# Editing a nanobody against an Aeromonas HigA antidote protein

The target was the HigA-family addiction module antidote protein from Aeromonas.

Target sequence: MHNPPHPGELLGKKIGLKIAEAARRLGVSRVSLSRVVNCRASLTSELAYRLELAGCGMASSWLAMQNDYDLAVIRKGPQPAVKALHNEEEIK

Starting nanobody, numbered sequentially along the chain: EVQLVESGGGLVQAGGSLRLSCVASGIISEKSFMAWYRQPPGNERDWVATIFSSFTFYADSVKGRFTVSRDNAKNTLYLQMNSLEPEDTATYYCWDSKKDIWGQGTLVTVSS

Computed backbone of the complex, before any changes:
């Protein structure tokens, strides 16, 4: 069973430029962008918006993909005993 | 309002094929991601395939057997499922990242 792809996988394929040049155009460090493309760091809302301004997808789509990945990872990990915030009998 | 409607599910024998469709009521954007997920009975929803522009990605369990595609003129996302196995039994859902919405699902049952 696999998680949905980290957005870095798609970003790496979509950029079409060397990482150094893409980083310059996006106004981020080469290291920061490289970590996202190599799926070692989250694609932040700031980067998502800069990608949209640069004509590379929509910020909301990038963030939705990141959220989907993050939730898939969390669901497969251990959880403490979590109690409902409300009893079913008290729910309106 | 954008809605997604899945269809094409049914009962099929192991080794068979099905083609699922997901029709969007609004225009599908090349700048958004679309995906197929599935929920096996009694289990959580799992990722199956994603399409973005011309790029496609697949879960390892379906790679080589399933193909995701879309027809922008018809606002339709497809999932061609070949060499079906009983483990592929699930309700299949379509997802559009632009509005973070899901369809109602279409049931696929693969008999041994």
């Amino acid at each position: 069973m696999h998680n949905p792809p980290h957005p870095g996988e798609l970003l790496g394929k979509k950029i079409g430029l060397k990482i150094a040049e893409a980083a310059r155009r996006l106004g981020v460090s080469r290291v920061s962008l490289s970590r996202v493309v190599n799926c070692r760091a989250s694609l932040t809302s700031e980067l998502a918006y800069r990608l949209e301004l640069a004509g590379c997808g929509m910020a909301s789509s990038w963030l939705a993909m990141q959220n989907d990945y993050d939730l898939a990872v969390i669901r497969k990990g251990p959880q403490p005993a979590v109690k409902a915030l409300h009893n079913e009998e008290e729910i309106k | 309002e954008v809605q997604l409607v899945e269809s094409g599910g049914g009962l099929v024998q192991a080794g068979g094929s099905l083609r699922l469709s997901c029709v969007a009521s609004g225009i599908i954007s090349e700048k958004s991601f679309m995906a197929w997920y599935r929920q096996p009975p009694g289990n959580e929803r799992d990722w199956v395939a994603t399409i973005f522009s011309s790029f496609t990605f697949y879960a390892d369990s379906v790679k080589g057997r399933f193909t995701v595609s879309r027809d922008n003129a018809k606002n339709t996302l497809y999932l061609q499922m070949n060499s079906l196995e009983p483990e592929d039994t699930a309700t299949y859902y379509c997802w559009d990242s632009k509005k973070d919405i899901w369809g109602q699902g279409t049931l696929v049952t693969v008999s041994s």

All structures were computed, and effects on binding were judged from those models rather than measured.

## F33I and F55T

In the starting nanobody, F33 in CDR1 lay against target L10, S61, W62 and M65, while F55 in CDR2 rested on target K13 and K14. Replacing them with isoleucine and threonine gave a large predicted gain, and this variant became the current lead.

I33 kept the same neighbours, and T55 met target L10 and K13. Elsewhere, binder F52 reached target C56 and W62, and binder R45 paired its backbone with target H2, although binder Y37 lost its hydrogen bond to target D68. Smaller side chains may have let the nanobody settle differently, but neither edit can be credited alone.

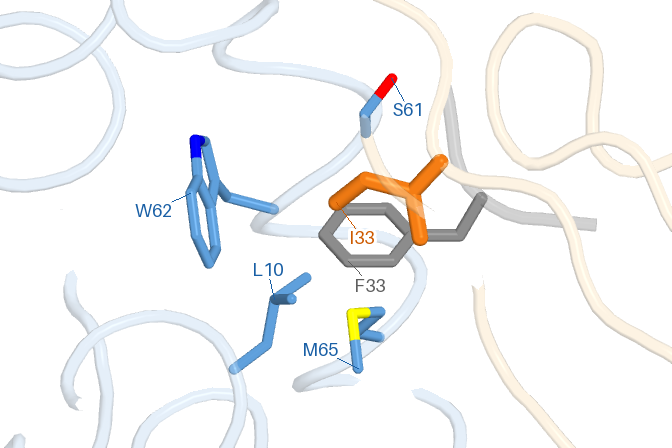
F33I, with the old side chain in gray, the new one in orange, and target L10, S61, W62 and M65 in blue. In every panel, a dashed line is a polar contact in that particular model; the description keeps to bonds found in a majority of the models.

## T55D

Aspartate replaced binder T55, which touched target L10 and K13. Predicted affinity was much lower, and the variant could not be placed reliably on the target. Despite the nearby lysines, stripping water from a carboxylate beside L10 may have cost too much.

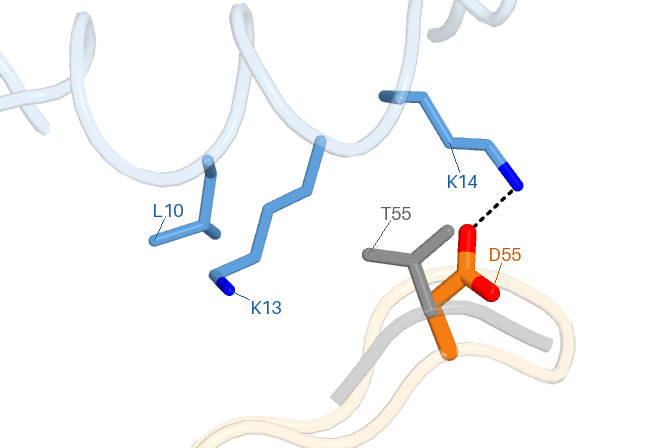
T55D beside target L10, K13 and K14.

## T55W and W95F

This variant put tryptophan at binder T55, next to target L10 and K13, and phenylalanine at W95 in CDR3, which leaned on target A64. The pair was predicted to weaken binding greatly. No dependable pose emerged. Crowding at position 55 and reduced coverage of A64 were both plausible, and their effects could not be separated.

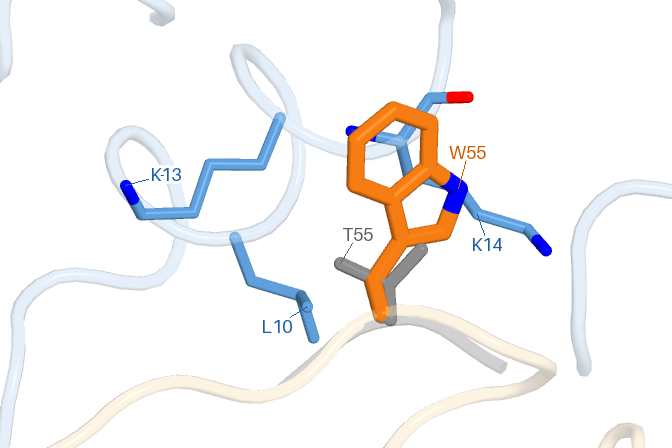
T55W near target L10, K13 and K14, with the variant laid onto the earlier design's pose.

## F52Y

F52 in CDR2, which contacted target L10, K14, C56, G57 and W62, became tyrosine. The result was a predicted loss. Y52 hydrogen-bonded to the backbone of target G57 but left C56 and W62, and framework contacts shifted too. The new bond probably did not repay the lost nonpolar packing.

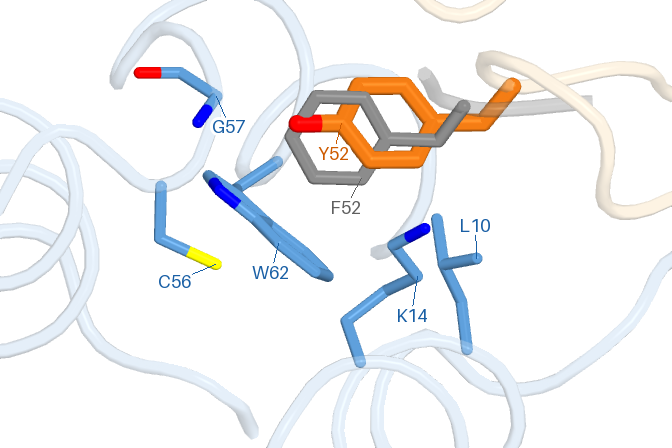
F52Y among target L10, K14, C56, G57 and W62.

## T55E

Binder T55, still against target L10 and K13, was changed to glutamate. A large predicted loss followed, with no trustworthy model of the complex. The longer acid fared like aspartate, suggesting that the difficulty lay in negative charge rather than reach.

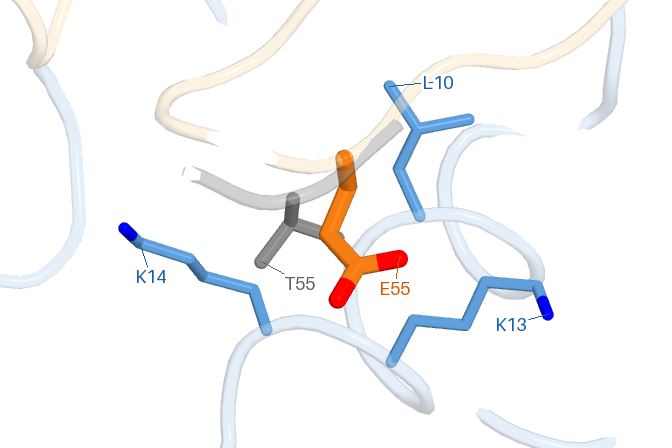
T55E beside target L10, K13 and K14.

## F52W

Tryptophan took the place of binder F52 among target L10, K14, C56, G57 and W62. This was predicted to weaken binding sharply. The pose was too uncertain to read contacts from, but the indole may simply have been too large for the site.

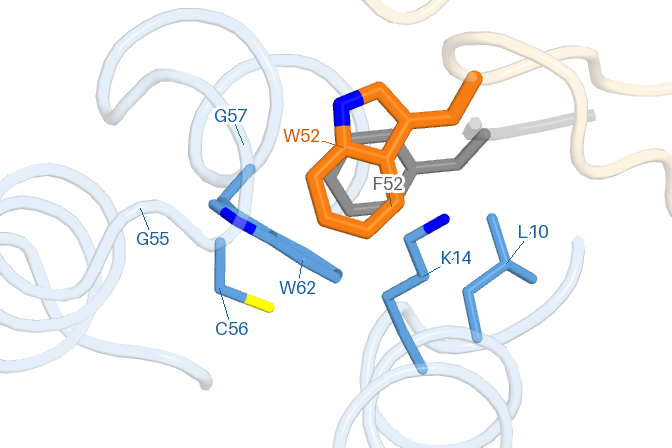
F52W with target L10, K14, G55, C56, G57 and W62.

## F52L

Binder F52, in the same pocket around target L10 and W62, was changed to leucine. Predicted affinity was higher, and the edit joined the current lead.

L52 kept all of the ring's partners except target C56. The backbone of binder I33 also gained a hydrogen bond to target S61, and binder T55 reached target K14. Taken with tyrosine and tryptophan, this suggested that a compact, nonpolar side chain let the surrounding loops sit closer.

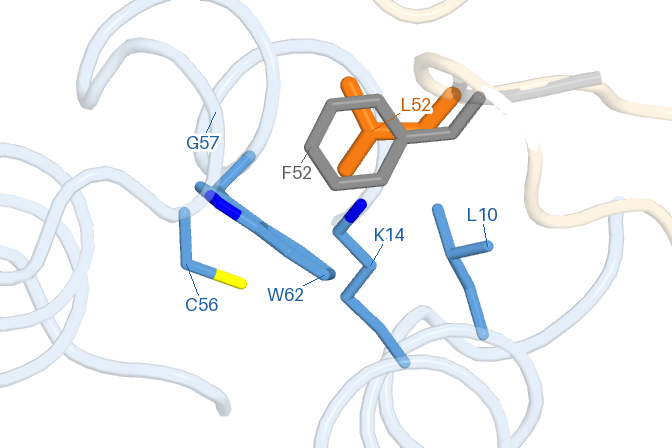
F52L among target L10, K14, C56, G57 and W62.

## K31T and S32Q

In CDR1, K31 touched target G57 and shared a backbone hydrogen bond with target M58, while S32 only grazed target M58 and S61. Changing them to threonine and glutamine produced a large predicted loss. T31 kept those interactions and added packing on M58, and Q32 remained peripheral. The contacts did not explain the loss or show which edit caused it.

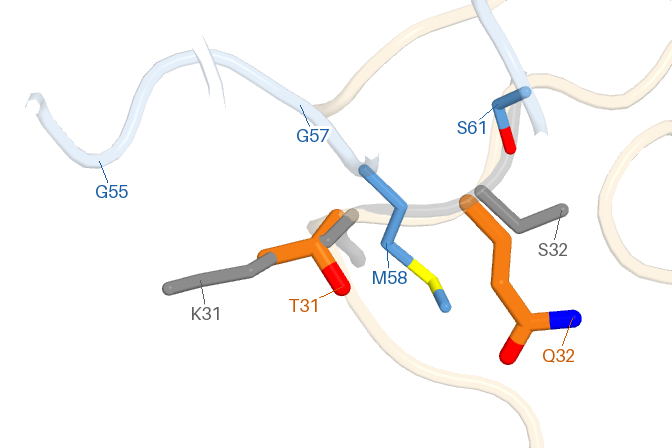
K31T and S32Q near target G55, G57, M58 and S61.

## F57L

Leucine replaced F57 in CDR2, whose ring spread across target P5, E9, L10, K13 and M65. The edit was predicted to strengthen binding and was carried forward.

L57 covered a smaller patch, target P5, E9 and L10, while the backbone of neighbouring binder T56 gained a hydrogen bond to target K13. Removing the ring may have made room for that bond.

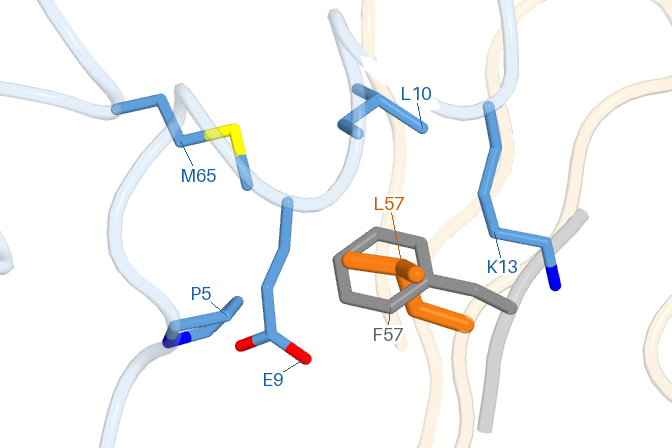
F57L against target P5, E9, L10, K13 and M65.

## L57E

Binder L57, resting on target P5, E9 and L10, became glutamate. Predicted affinity fell below that of the current lead. E57 formed a salt bridge with target K13, but it lost P5 and sat close to the negative charge of E9. Repulsion and poorer packing probably outweighed the bridge.

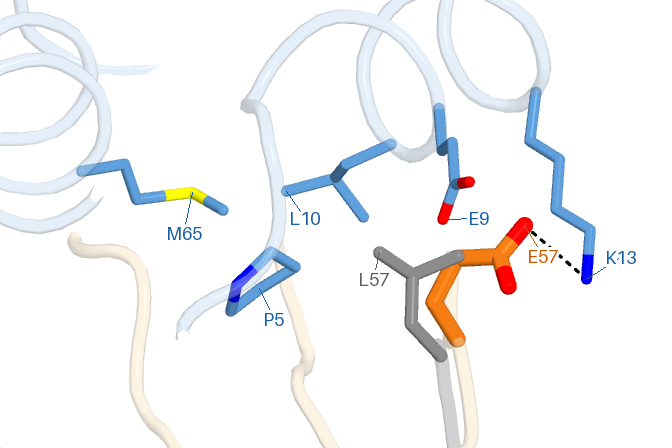
L57E with target P5, E9, L10, K13 and M65.

## S29D

S29 in CDR1, which only brushed target M58, was changed to aspartate. Predicted binding was essentially unchanged, and the edit was not kept. D29 lay more fully against M58, but a carboxylate presumably had little to offer a methionine.

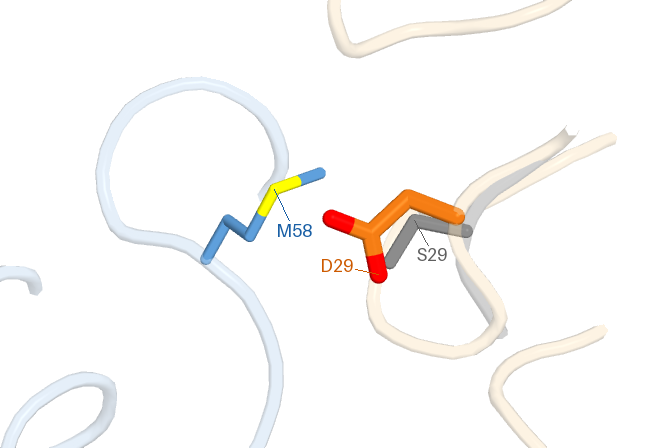
S29D beside target M58.

## S32L

Leucine replaced binder S32, at the fringe of target M58 and S61. There was no clear predicted gain or loss, so serine stayed. L32 did pack against M58, though the contact may have been too exposed to matter.

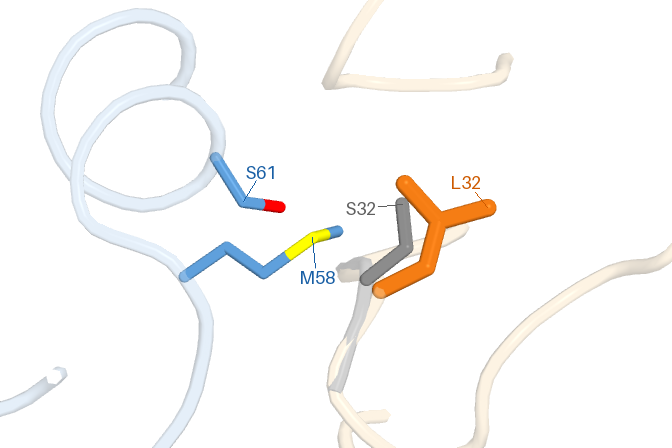
S32L near target M58 and S61.

## L57R

Arginine was substituted for binder L57, over target P5, E9 and L10. This variant was predicted to bind more weakly. R57 made a salt bridge with E9 but, like glutamate, gave up P5. With either charge bringing a predicted loss, nonpolar fit seemed to matter more here than ion pairing.

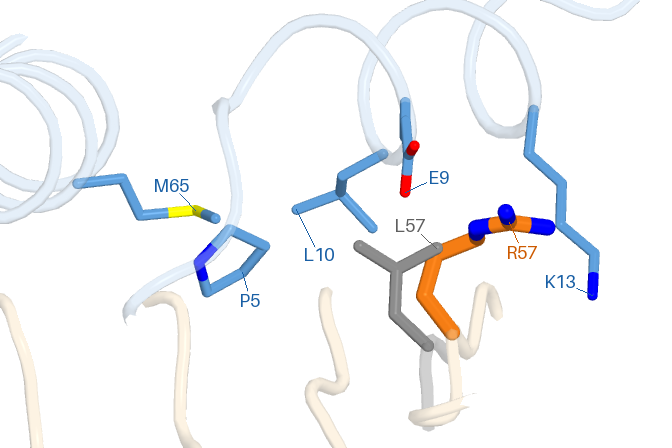
L57R with target P5, E9, L10, K13 and M65.

## K98G

K98 in CDR3, which lay against target M58, was reduced to glycine. This brought a predicted gain, and the variant became the current lead.

The backbone of G98 hydrogen-bonded to target S60 and S61. Glycine can adopt backbone angles that other residues resist, and that freedom, or simply the absent side chain, may have let the loop approach the start of this target helix.

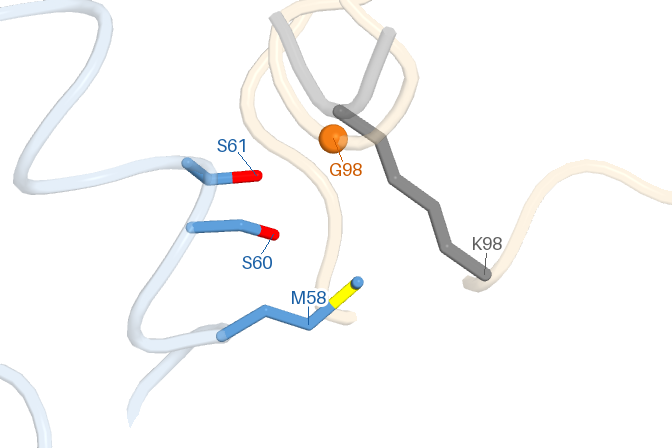
K98G near target M58, S60 and S61.

## S53T

S53 in CDR2, in marginal contact with target K14, became threonine. Predicted affinity stayed about level, and the current lead was retained. T53 hydrogen-bonded to K14, while binder K31 traded packing on target M58 for target G55. A bond to a lysine that water could also satisfy probably added little.

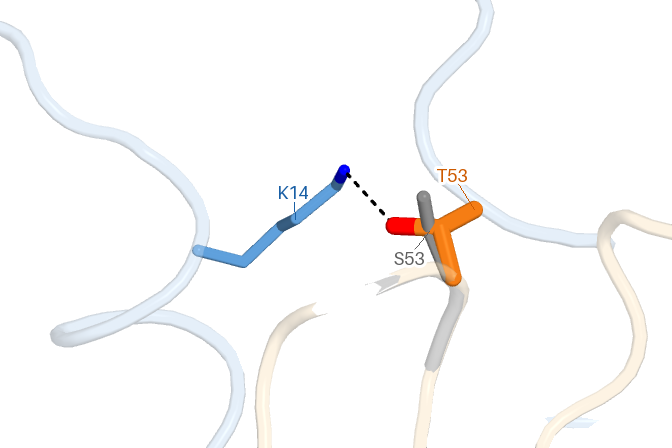
S53T beside target K14.

## I33L

Binder I33, seated on target L10, S61, W62 and M65, was exchanged for its isomer leucine. The edit was predicted to weaken binding. L33 kept those partners and the backbone hydrogen bond to S61, but binder K31 lost its packing on target M58, as did binder W95 on target D68. Moving the branch point may have shifted how the nanobody sat.

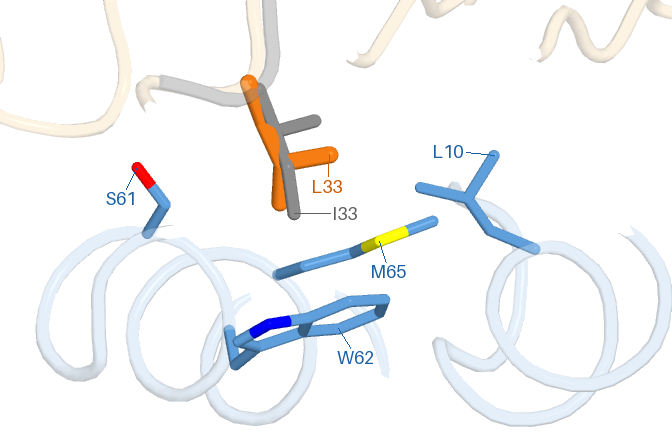
I33L against target L10, S61, W62 and M65.

## The final design: F33I, F52L, F55T, F57L and K98G

The best design overall was the K98G variant, which also carried F33I, F52L, F55T and F57L. Its interface was modelled with confidence, and its predicted affinity was much higher than that of the starting nanobody.

Final sequence: EVQLVESGGGLVQAGGSLRLSCVASGIISEKSIMAWYRQPPGNERDWVATILSSTTLYADSVKGRFTVSRDNAKNTLYLQMNSLEPEDTATYYCWDSGKDIWGQGTLVTVSS

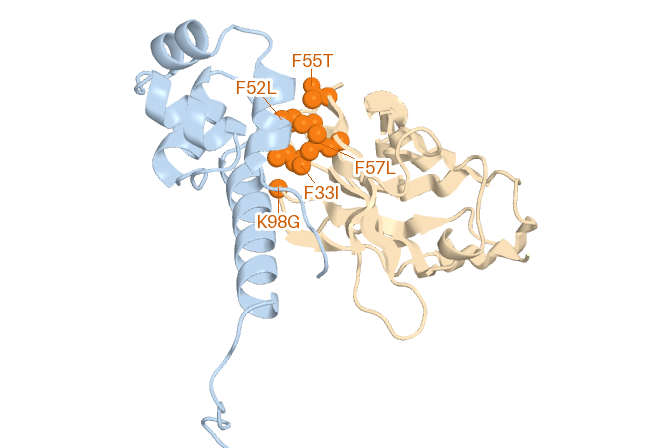
The final complex, with the target in pale blue, the binder in pale orange and the side chains that differ from the start as orange spheres.

## What the predictions favored

The predictions favored compact, nonpolar side chains around target L10: isoleucine at binder position 33 against target W62 and M65, leucine at 52 beside target W62 and K14, and leucine at 57 over target P5. Small, neutral threonine suited binder position 55, though it was never introduced alone, and glycine at 98 allowed backbone bonds to target S60 and S61.

Around this core, binder K31 paired its backbone with target M58, binder W95 covered target A64 and D68, and binder S32 and S97 hydrogen-bonded to target S61. Framework residues E44 to W47 held the target's N-terminal segment around H2.

The models argued against acids at binder position 55, larger aromatics at 52, either charge at 57, leucine at 33, and the pairs T55W with W95F and K31T with S32Q. Extra side-chain contacts at the rim brought no predicted gain. Overall, they favored modest side chains that fitted the nonpolar patch and left the binder's backbone free to hydrogen-bond to the target.